# Fitting a minibinder to ribonuclease VapC

A surface that mixes oily patches with charged side chains asks a binder to match both shape and charge. This mostly helical site on ribonuclease VapC from Thermaceae poses that problem for a 68-residue minibinder. All structures here are predicted, and every verdict on binding is computed from them rather than measured.

Target sequence: MIPERLVLDAGPLIALLHRSDPDHEEAVRGFRRLAEGGARLFLPMPVLFEVFKWLLFQAGPKAAREGLAKVEEGVVVVPFTLEDLEEVRLLLARLPGWGGTLEDAGVALLALRLGAPVWTLNYRDLGAFPALRFWTP

Starting binder: SKKVRRKLSRKAKKIIEKVRAMTELSSPKQAFLFFVELVELFNEAVENGEIEEEDRLDLLFSIFNEDS

Predicted starting complex, target first:
């Protein structure tokens, strides 16, 4: 079932762009289904920077800048503020020893605020957030 | 330096021109669907030897930056 709103982490976007990724075909299929189903795709700004960093490393600055613009056309990029960072700290205070990134925590925060599921390739870390729902292609 | 001259086969140039016509659609939803189709088209081009894997992303994204 295609959700009305979906929050992305960087994994599916990187898998879409990385032809040799073991999840590449799943990512292509998932994004096709979401686009055809009219899902609104959201991501926090740090996730966008993560995708840019991957593109910069893999394909250089020209591809990274062009890829940034293209991703922005397809998603709603949500600002990440110092207030959001404080709310992330509160979430993480309830998860001592959690080893995920701040980008992952930002994804969780945004999804909880929107009441929307997350599409991620990192269930090990994001599964730690008890109210978080997941979407898979 | 990044002044590598791109060598494009006639097939690769034709693919790029075809996709540019498709991406002139203004709808964000249509544009993203075409982006997914573009990814698959360039995957096929690599498989067929029309482009190299190391050039794939640069070529794919170059389509959206060219003014004409």
């Amino acid at each position: 079932m295609i959700p009305e709103r979906l929050v992305l982490d960087a994994g599916p976007l990187i898998a879409l762009l990385h032809r040799s990724d073991p999840d590449h075909e799943e990512a292509v299929r998932g994004f096709r289904r979401l686009a055809e189903g009219g899902a609104r795709l959201f991501l926090p700004m740090p996730v966008l920077f993560e995708v840019f960093k991957w593109l910069l490393f893999q394909a250089g600055p020209k591809a990274a800048r062009e890829g940034l613009a293209k991703v922005e056309e397809g998603v709603v990029v949500v600002p990440f503020t110092l207030e959001d960072l404080e709310e992330v700290r509160l979430l993480l205070a309830r998860l001592p020893g959690w080893g995920g990134t701040l980008e992952d925590a930002g994804v969780a925060l945004l999804a909880l605020r929107l009441g929307a599921p997350v599409w991620t390739l990192n269930y090990r870390d994001l599964g730690a957030f008890p109210a978080l729902r997941f979407w898979t292609p | 330096s990044k002044k590598v001259r791109r060598k494009l086969s006639r097939k690769a140039k034709k693919i790029i021109e075809k996709v540019r016509a498709m991406t002139e659609l203004s709808s964000p939803k249509q544009a993203f669907l075409f982006f997914v189709e573009l990814v698959e088209l360039f995957n096929e081009a690599v498989e067929n030897g029309e482009i190299e894997e190391e050039d794939r992303l640069d070529l794919l994204f170059s389509i959206f930056n060219e003014d004409s």

Each variant is made from, and compared with, the current lead, initially the starting binder.

## F61Y

Problem: Binder Phe61, in helix 3, nestles among target Leu17, Leu55, Ala63, Glu66, Gly67 and Lys70. What does adding a hydroxyl do?

Solution: The substitution is expected to reduce affinity sharply. No reliable complex emerges, perhaps because this largely nonpolar pocket offers the hydroxyl neither room nor a partner.

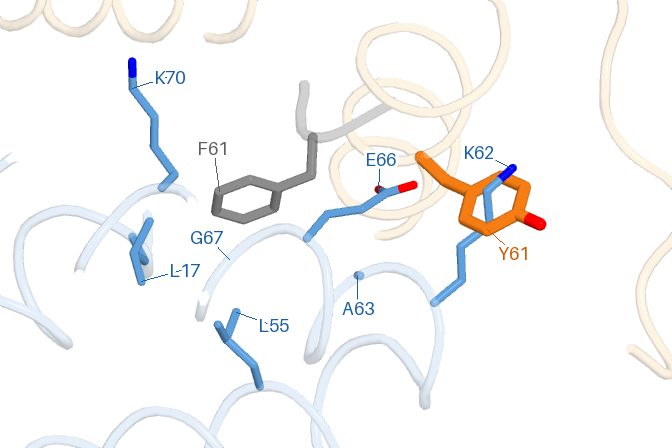
F61Y laid onto the earlier pose, with the old side chain gray, the new orange, and target residues including Leu17 and Leu55 blue. These views use one predicted model apiece and draw its polar contacts as dashes; the text follows the consensus of the predictions, so the two can differ.

## E53D and F61I

Problem: Binder Glu53, in helix 3, forms a salt bridge with target Arg19. What if it shortens while the pocket residue Phe61 becomes isoleucine?

Solution: The calculation strongly disfavors the pair and cannot place the binder confidently. Branched isoleucine may fill the pocket poorly, though either substitution could be responsible.

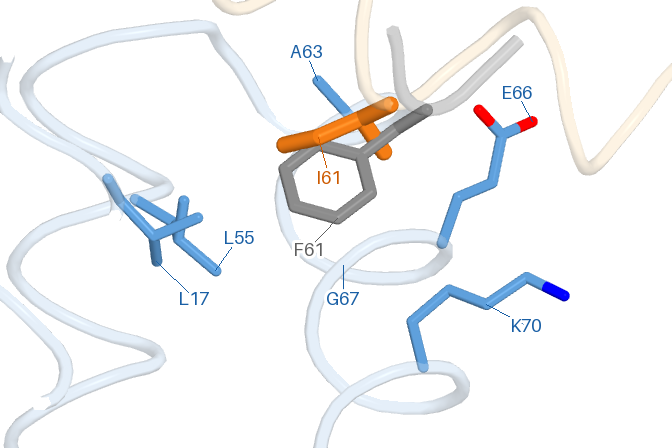
F61I among target Leu17, Leu55 and Ala63.

## F32M

Problem: Binder Phe32, in helix 2, rests against target Phe31 and Gly74. How does methionine compare?

Solution: This variant is more likely to bind, by the model, and becomes the current lead. Met32 keeps those contacts and adds target Ala35, while binder Ala31 reaches target Glu73. A flexible chain probably follows this surface better than a rigid ring.

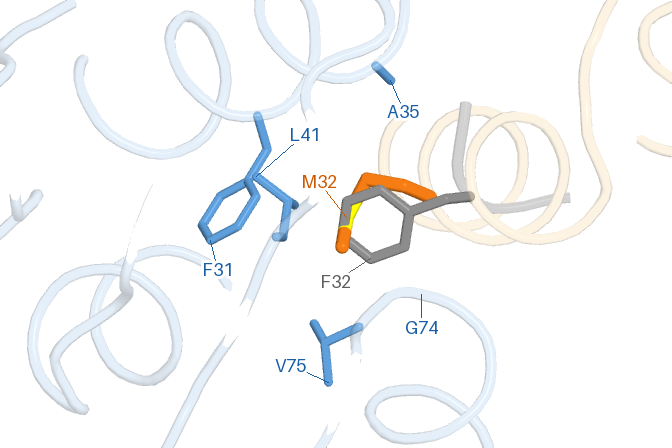
F32M beside target Phe31, Ala35 and Gly74.

## F64G and D67Y

Problem: In binder helix 3, Phe64 touches target Glu66 and Lys70, while Asp67 has no lasting partner. What follows from removing one ring and adding another?

Solution: Together they are expected to enhance affinity greatly, and both carry forward. Gly64's backbone hydrogen-bonds to target Lys70; Tyr67 remains unengaged. Binder Met32, Leu33 and Asp58 gain contacts with target Leu41, Glu36 and Lys62, respectively. Losing bulk may let the binder settle, but neither substitution is tested alone.

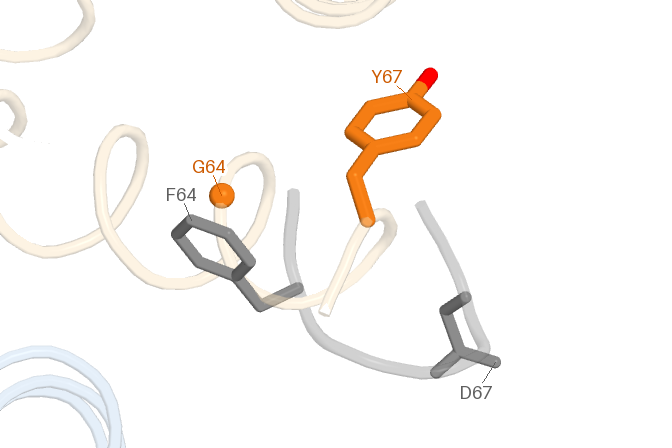
F64G and D67Y, with the old binder laid onto the new pose.

## A31R and F35Y

Problem: In binder helix 2, Ala31 touches target Glu73, and Phe35 covers target Leu16, Leu17 and Val71. How do more polar replacements fare?

Solution: By the model, binding is far less likely, with no dependable pose. Burying a hydroxyl against hydrocarbon may be costly, or arginine may crowd the interface.

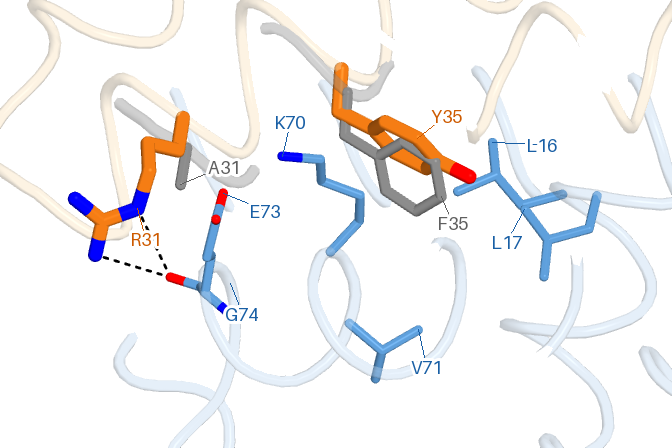
F35Y and A31R near target Leu16, Leu17, Val71 and Glu73.

## M32H and D58L

Problem: Binder Met32 contacts target Phe31, Ala35, Leu41 and Gly74; binder Asp58 pairs with target Lys62, near Glu66. What do histidine and leucine bring?

Solution: This variant is heavily disfavored by the calculation. His32 retains only target Ala35, and Leu58 trades the salt bridge for packing against target Lys62 and Ala63. Nearby helix 2 contacts also vanish. Polar histidine plausibly suits the oily patch poorly, although the lost bridge may contribute.

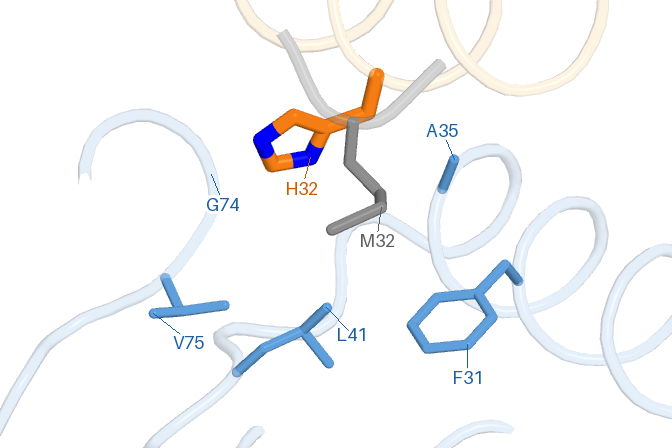
M32H beside target Phe31, Ala35 and Leu41.

## P28A

Problem: Binder Pro28, early in helix 2, lies against target Gly74. Does its ring matter?

Solution: Predicted affinity is essentially unchanged, so the current lead keeps proline. Alanine makes the same contact, suggesting that a small side chain suffices. Binder Glu47 loses its salt bridge to target Arg19 without evident cost.

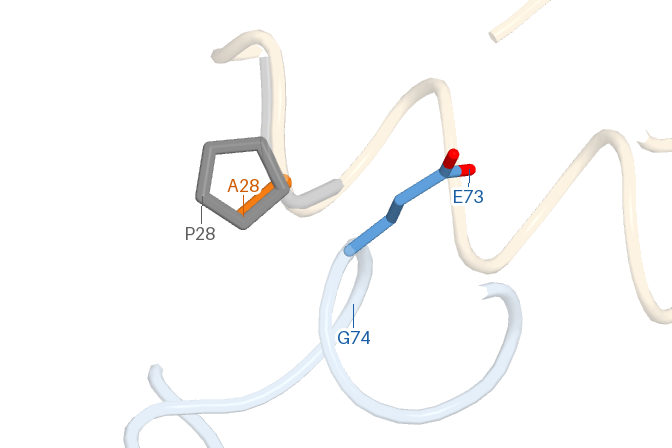
P28A near target Glu73 and Gly74.

## E47R

Problem: In the current lead, Glu47 of helix 2 pairs with target Arg19. What does reversing its charge do?

Solution: Reversal is expected to reduce affinity greatly. Arg47 only grazes that arginine, and binder Met32 loses target Leu41. Since the bridge appears dispensable, added positive charge or bulk is the likelier cause.

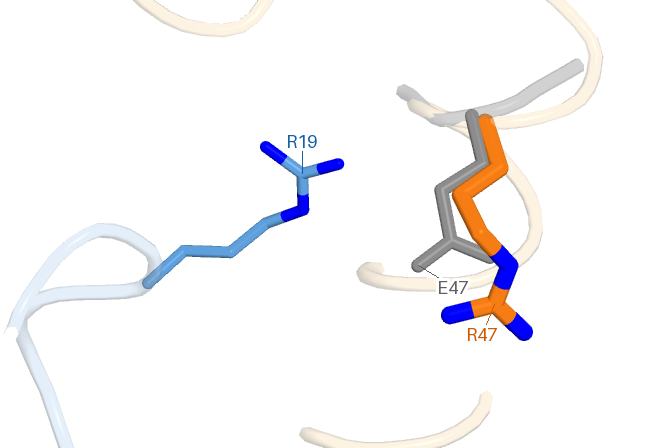
E47R beside target Arg19.

## S62W

Problem: Binder Ser62, in helix 3, has a backbone hydrogen bond to target Glu66. How does tryptophan fare there?

Solution: The variant is much less likely to bind, by the model. Trp62 finds no stable partner, and binder Pro28, Lys29 and Leu33 lose contacts. The large ring may shift how the whole binder sits.

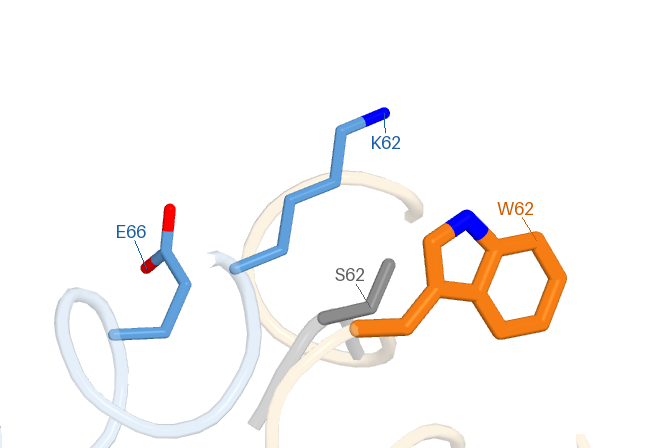
S62W near target Lys62 and Glu66.

## E47W and F61M

Problem: Binder Glu47 bridges to target Arg19, and binder Phe61 fills the pocket beside target Leu55. What happens with tryptophan and methionine, respectively?

Solution: The calculation strongly disfavors this combination. Trp47 scarcely meets the arginine. Met61 keeps target Leu17, Ala63 and Gly67 but loses Leu55, Glu66 and Lys70, and binder Asp58's salt bridge breaks. An underfilled pocket is plausible, though tryptophan may share the blame.

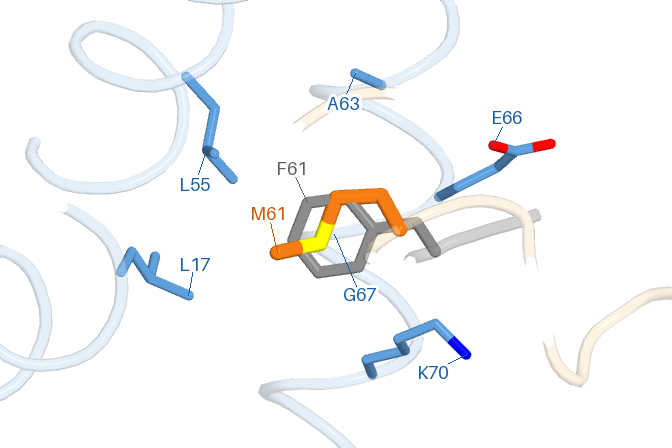
F61M among target Leu17, Leu55 and Gly67.

## G64S

Problem: Binder Gly64 hydrogen-bonds through its backbone to target Lys70. What changes with serine?

Solution: The calculation has no real preference, and glycine stays. Serine also bonds to that lysine, while helix 2 gains some contacts and sheds others. Either small residue appears to fit.

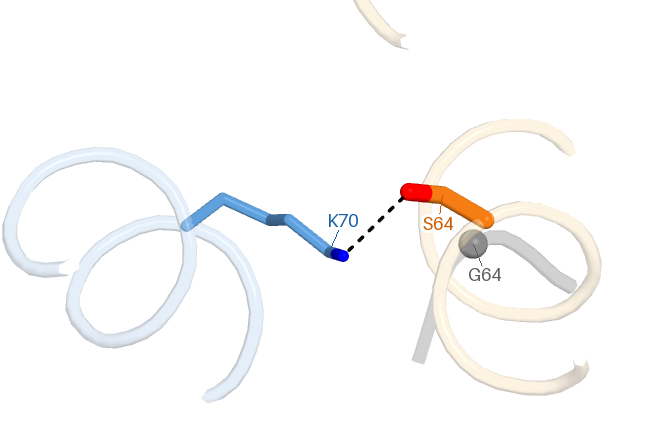
G64S beside target Lys70.

## F61W

Problem: Binder Phe61 sits between target Leu17, Leu55 and the helix bearing Gly67. How does a larger aromatic compare?

Solution: Tryptophan makes binding far less likely, by the model, and yields no trustworthy pose. Together with tyrosine's result, this suggests a pocket closely matched to phenylalanine.

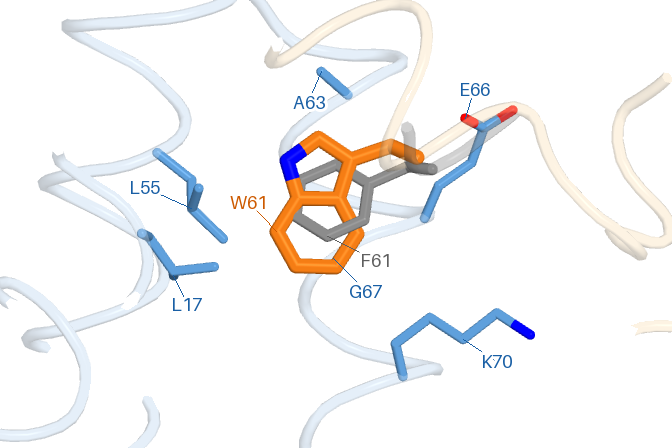
F61W among target Leu17, Leu55 and Gly67.

## R56L and S68Y

Problem: Binder Arg56, in helix 3, hydrogen-bonds to target Leu17's backbone and leans on target Arg19. The binder's terminal Ser68 bonds to target Lys70 and Glu73. What do more hydrophobic residues do?

Solution: They are expected to reduce affinity substantially. Leu56 keeps only the packing, Tyr68 makes no persistent contact, and binder Asp58 and Gly64 lose their polar links. New hydrogen bonds from binder Glu53 and Asn65 apparently cannot compensate. Each substitution's share is unknown.

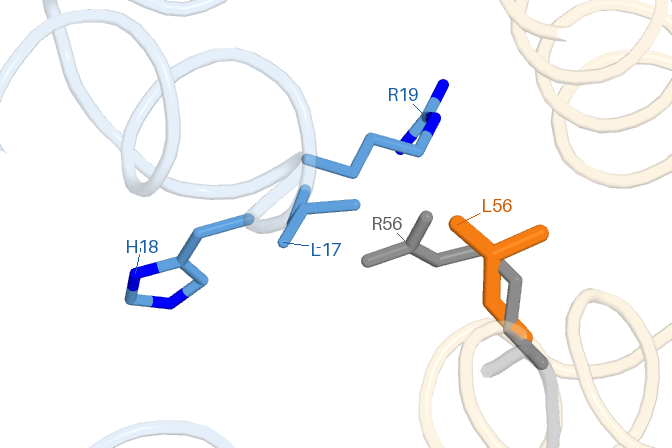
R56L near target Leu17, His18 and Arg19.

## K29S

Problem: Binder Lys29, in helix 2, touches target loop residue Gly38 and hydrogen-bonds to its backbone. What does shortening it do?

Solution: Serine is favored by the calculation and joins the current lead. It merely brushes target Ala35, Gly38 and Ala39, and binder Glu47's salt bridge disappears. The contacts do not explain the gain.

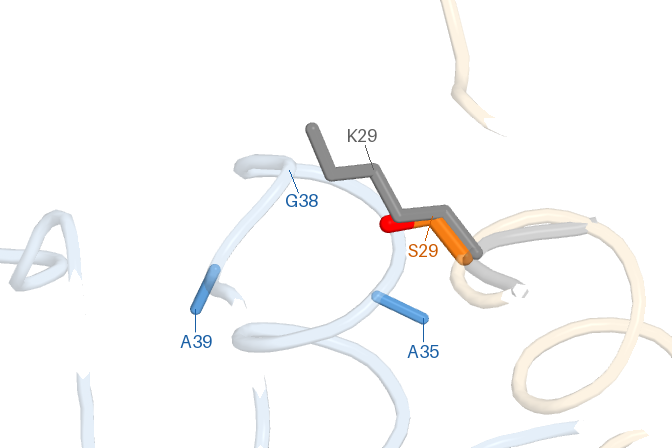
K29S near target Ala35, Gly38 and Ala39.

## E37M and N43S

Problem: In binder helix 2, Glu37 pairs with target Arg32, while Asn43 touches target Arg19 and hydrogen-bonds to target His24. How do methionine and serine fare?

Solution: The pair is strongly disfavored by the calculation. Ser43 preserves its contacts, but Met37 hardly reaches target Arg32, and binder Leu25 and Asn65 lose contacts. The missing salt bridge is the likelier cause, though it is not isolated.

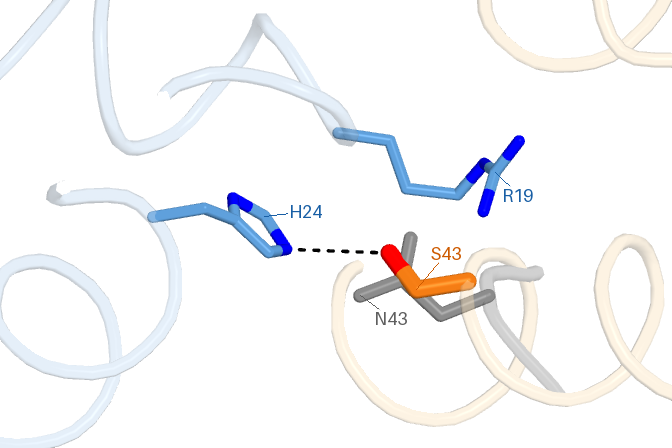
N43S beside target Arg19 and His24.

## N43D

Problem: Binder Asn43 meets target Arg19 and His24. What does a negative charge of similar shape do?

Solution: Aspartate is expected to reduce affinity, so asparagine stays. Asp43 keeps both partners and adds packing on the histidine, but forms no salt bridge. Binder Leu25, Phe35 and Asn65 lose contacts. Stripping water from an unpaired charge may be the cost.

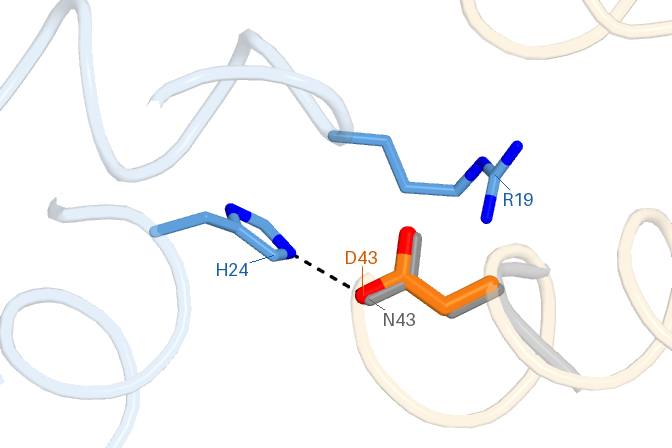
N43D beside target Arg19 and His24.

## What this target asks of a binder

The best design carries K29S, F32M, F64G and D67Y, and is far more likely to bind than the start, by the model.

Final binder: SKKVRRKLSRKAKKIIEKVRAMTELSSPSQAMLFFVELVELFNEAVENGEIEEEDRLDLLFSIGNEYS

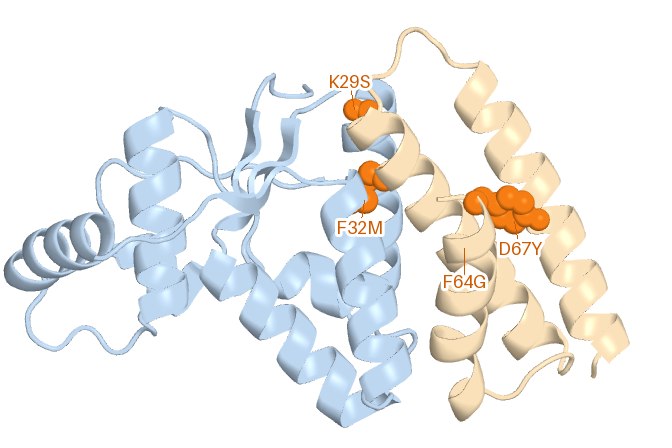
The final complex, with the target pale blue, the binder pale orange and side chains changed from the start as orange spheres.

The predictions favor a closely fitted nonpolar core on binder helices 2 and 3: phenylalanine at 61 in the pocket by target Leu17 and Leu55, flexible methionine at 32 against target Phe31, and probably phenylalanine at 35. Small residues are favored at binder positions 29 and 62, and apparently at 64.

Around that core, the favored design pairs binder Glu37 and Glu40 with target Arg32, binder Glu53 with target Arg19, and binder Asp58 with target Lys62. The binder's neutral Asn43, along with Arg56 and Ser68, supplies hydrogen bonds, though most of these polar residues are not tested alone.

In the binder, the predictions argue against a larger or more polar ring at 61, tryptophan at 62, arginine at 47 and aspartate at 43.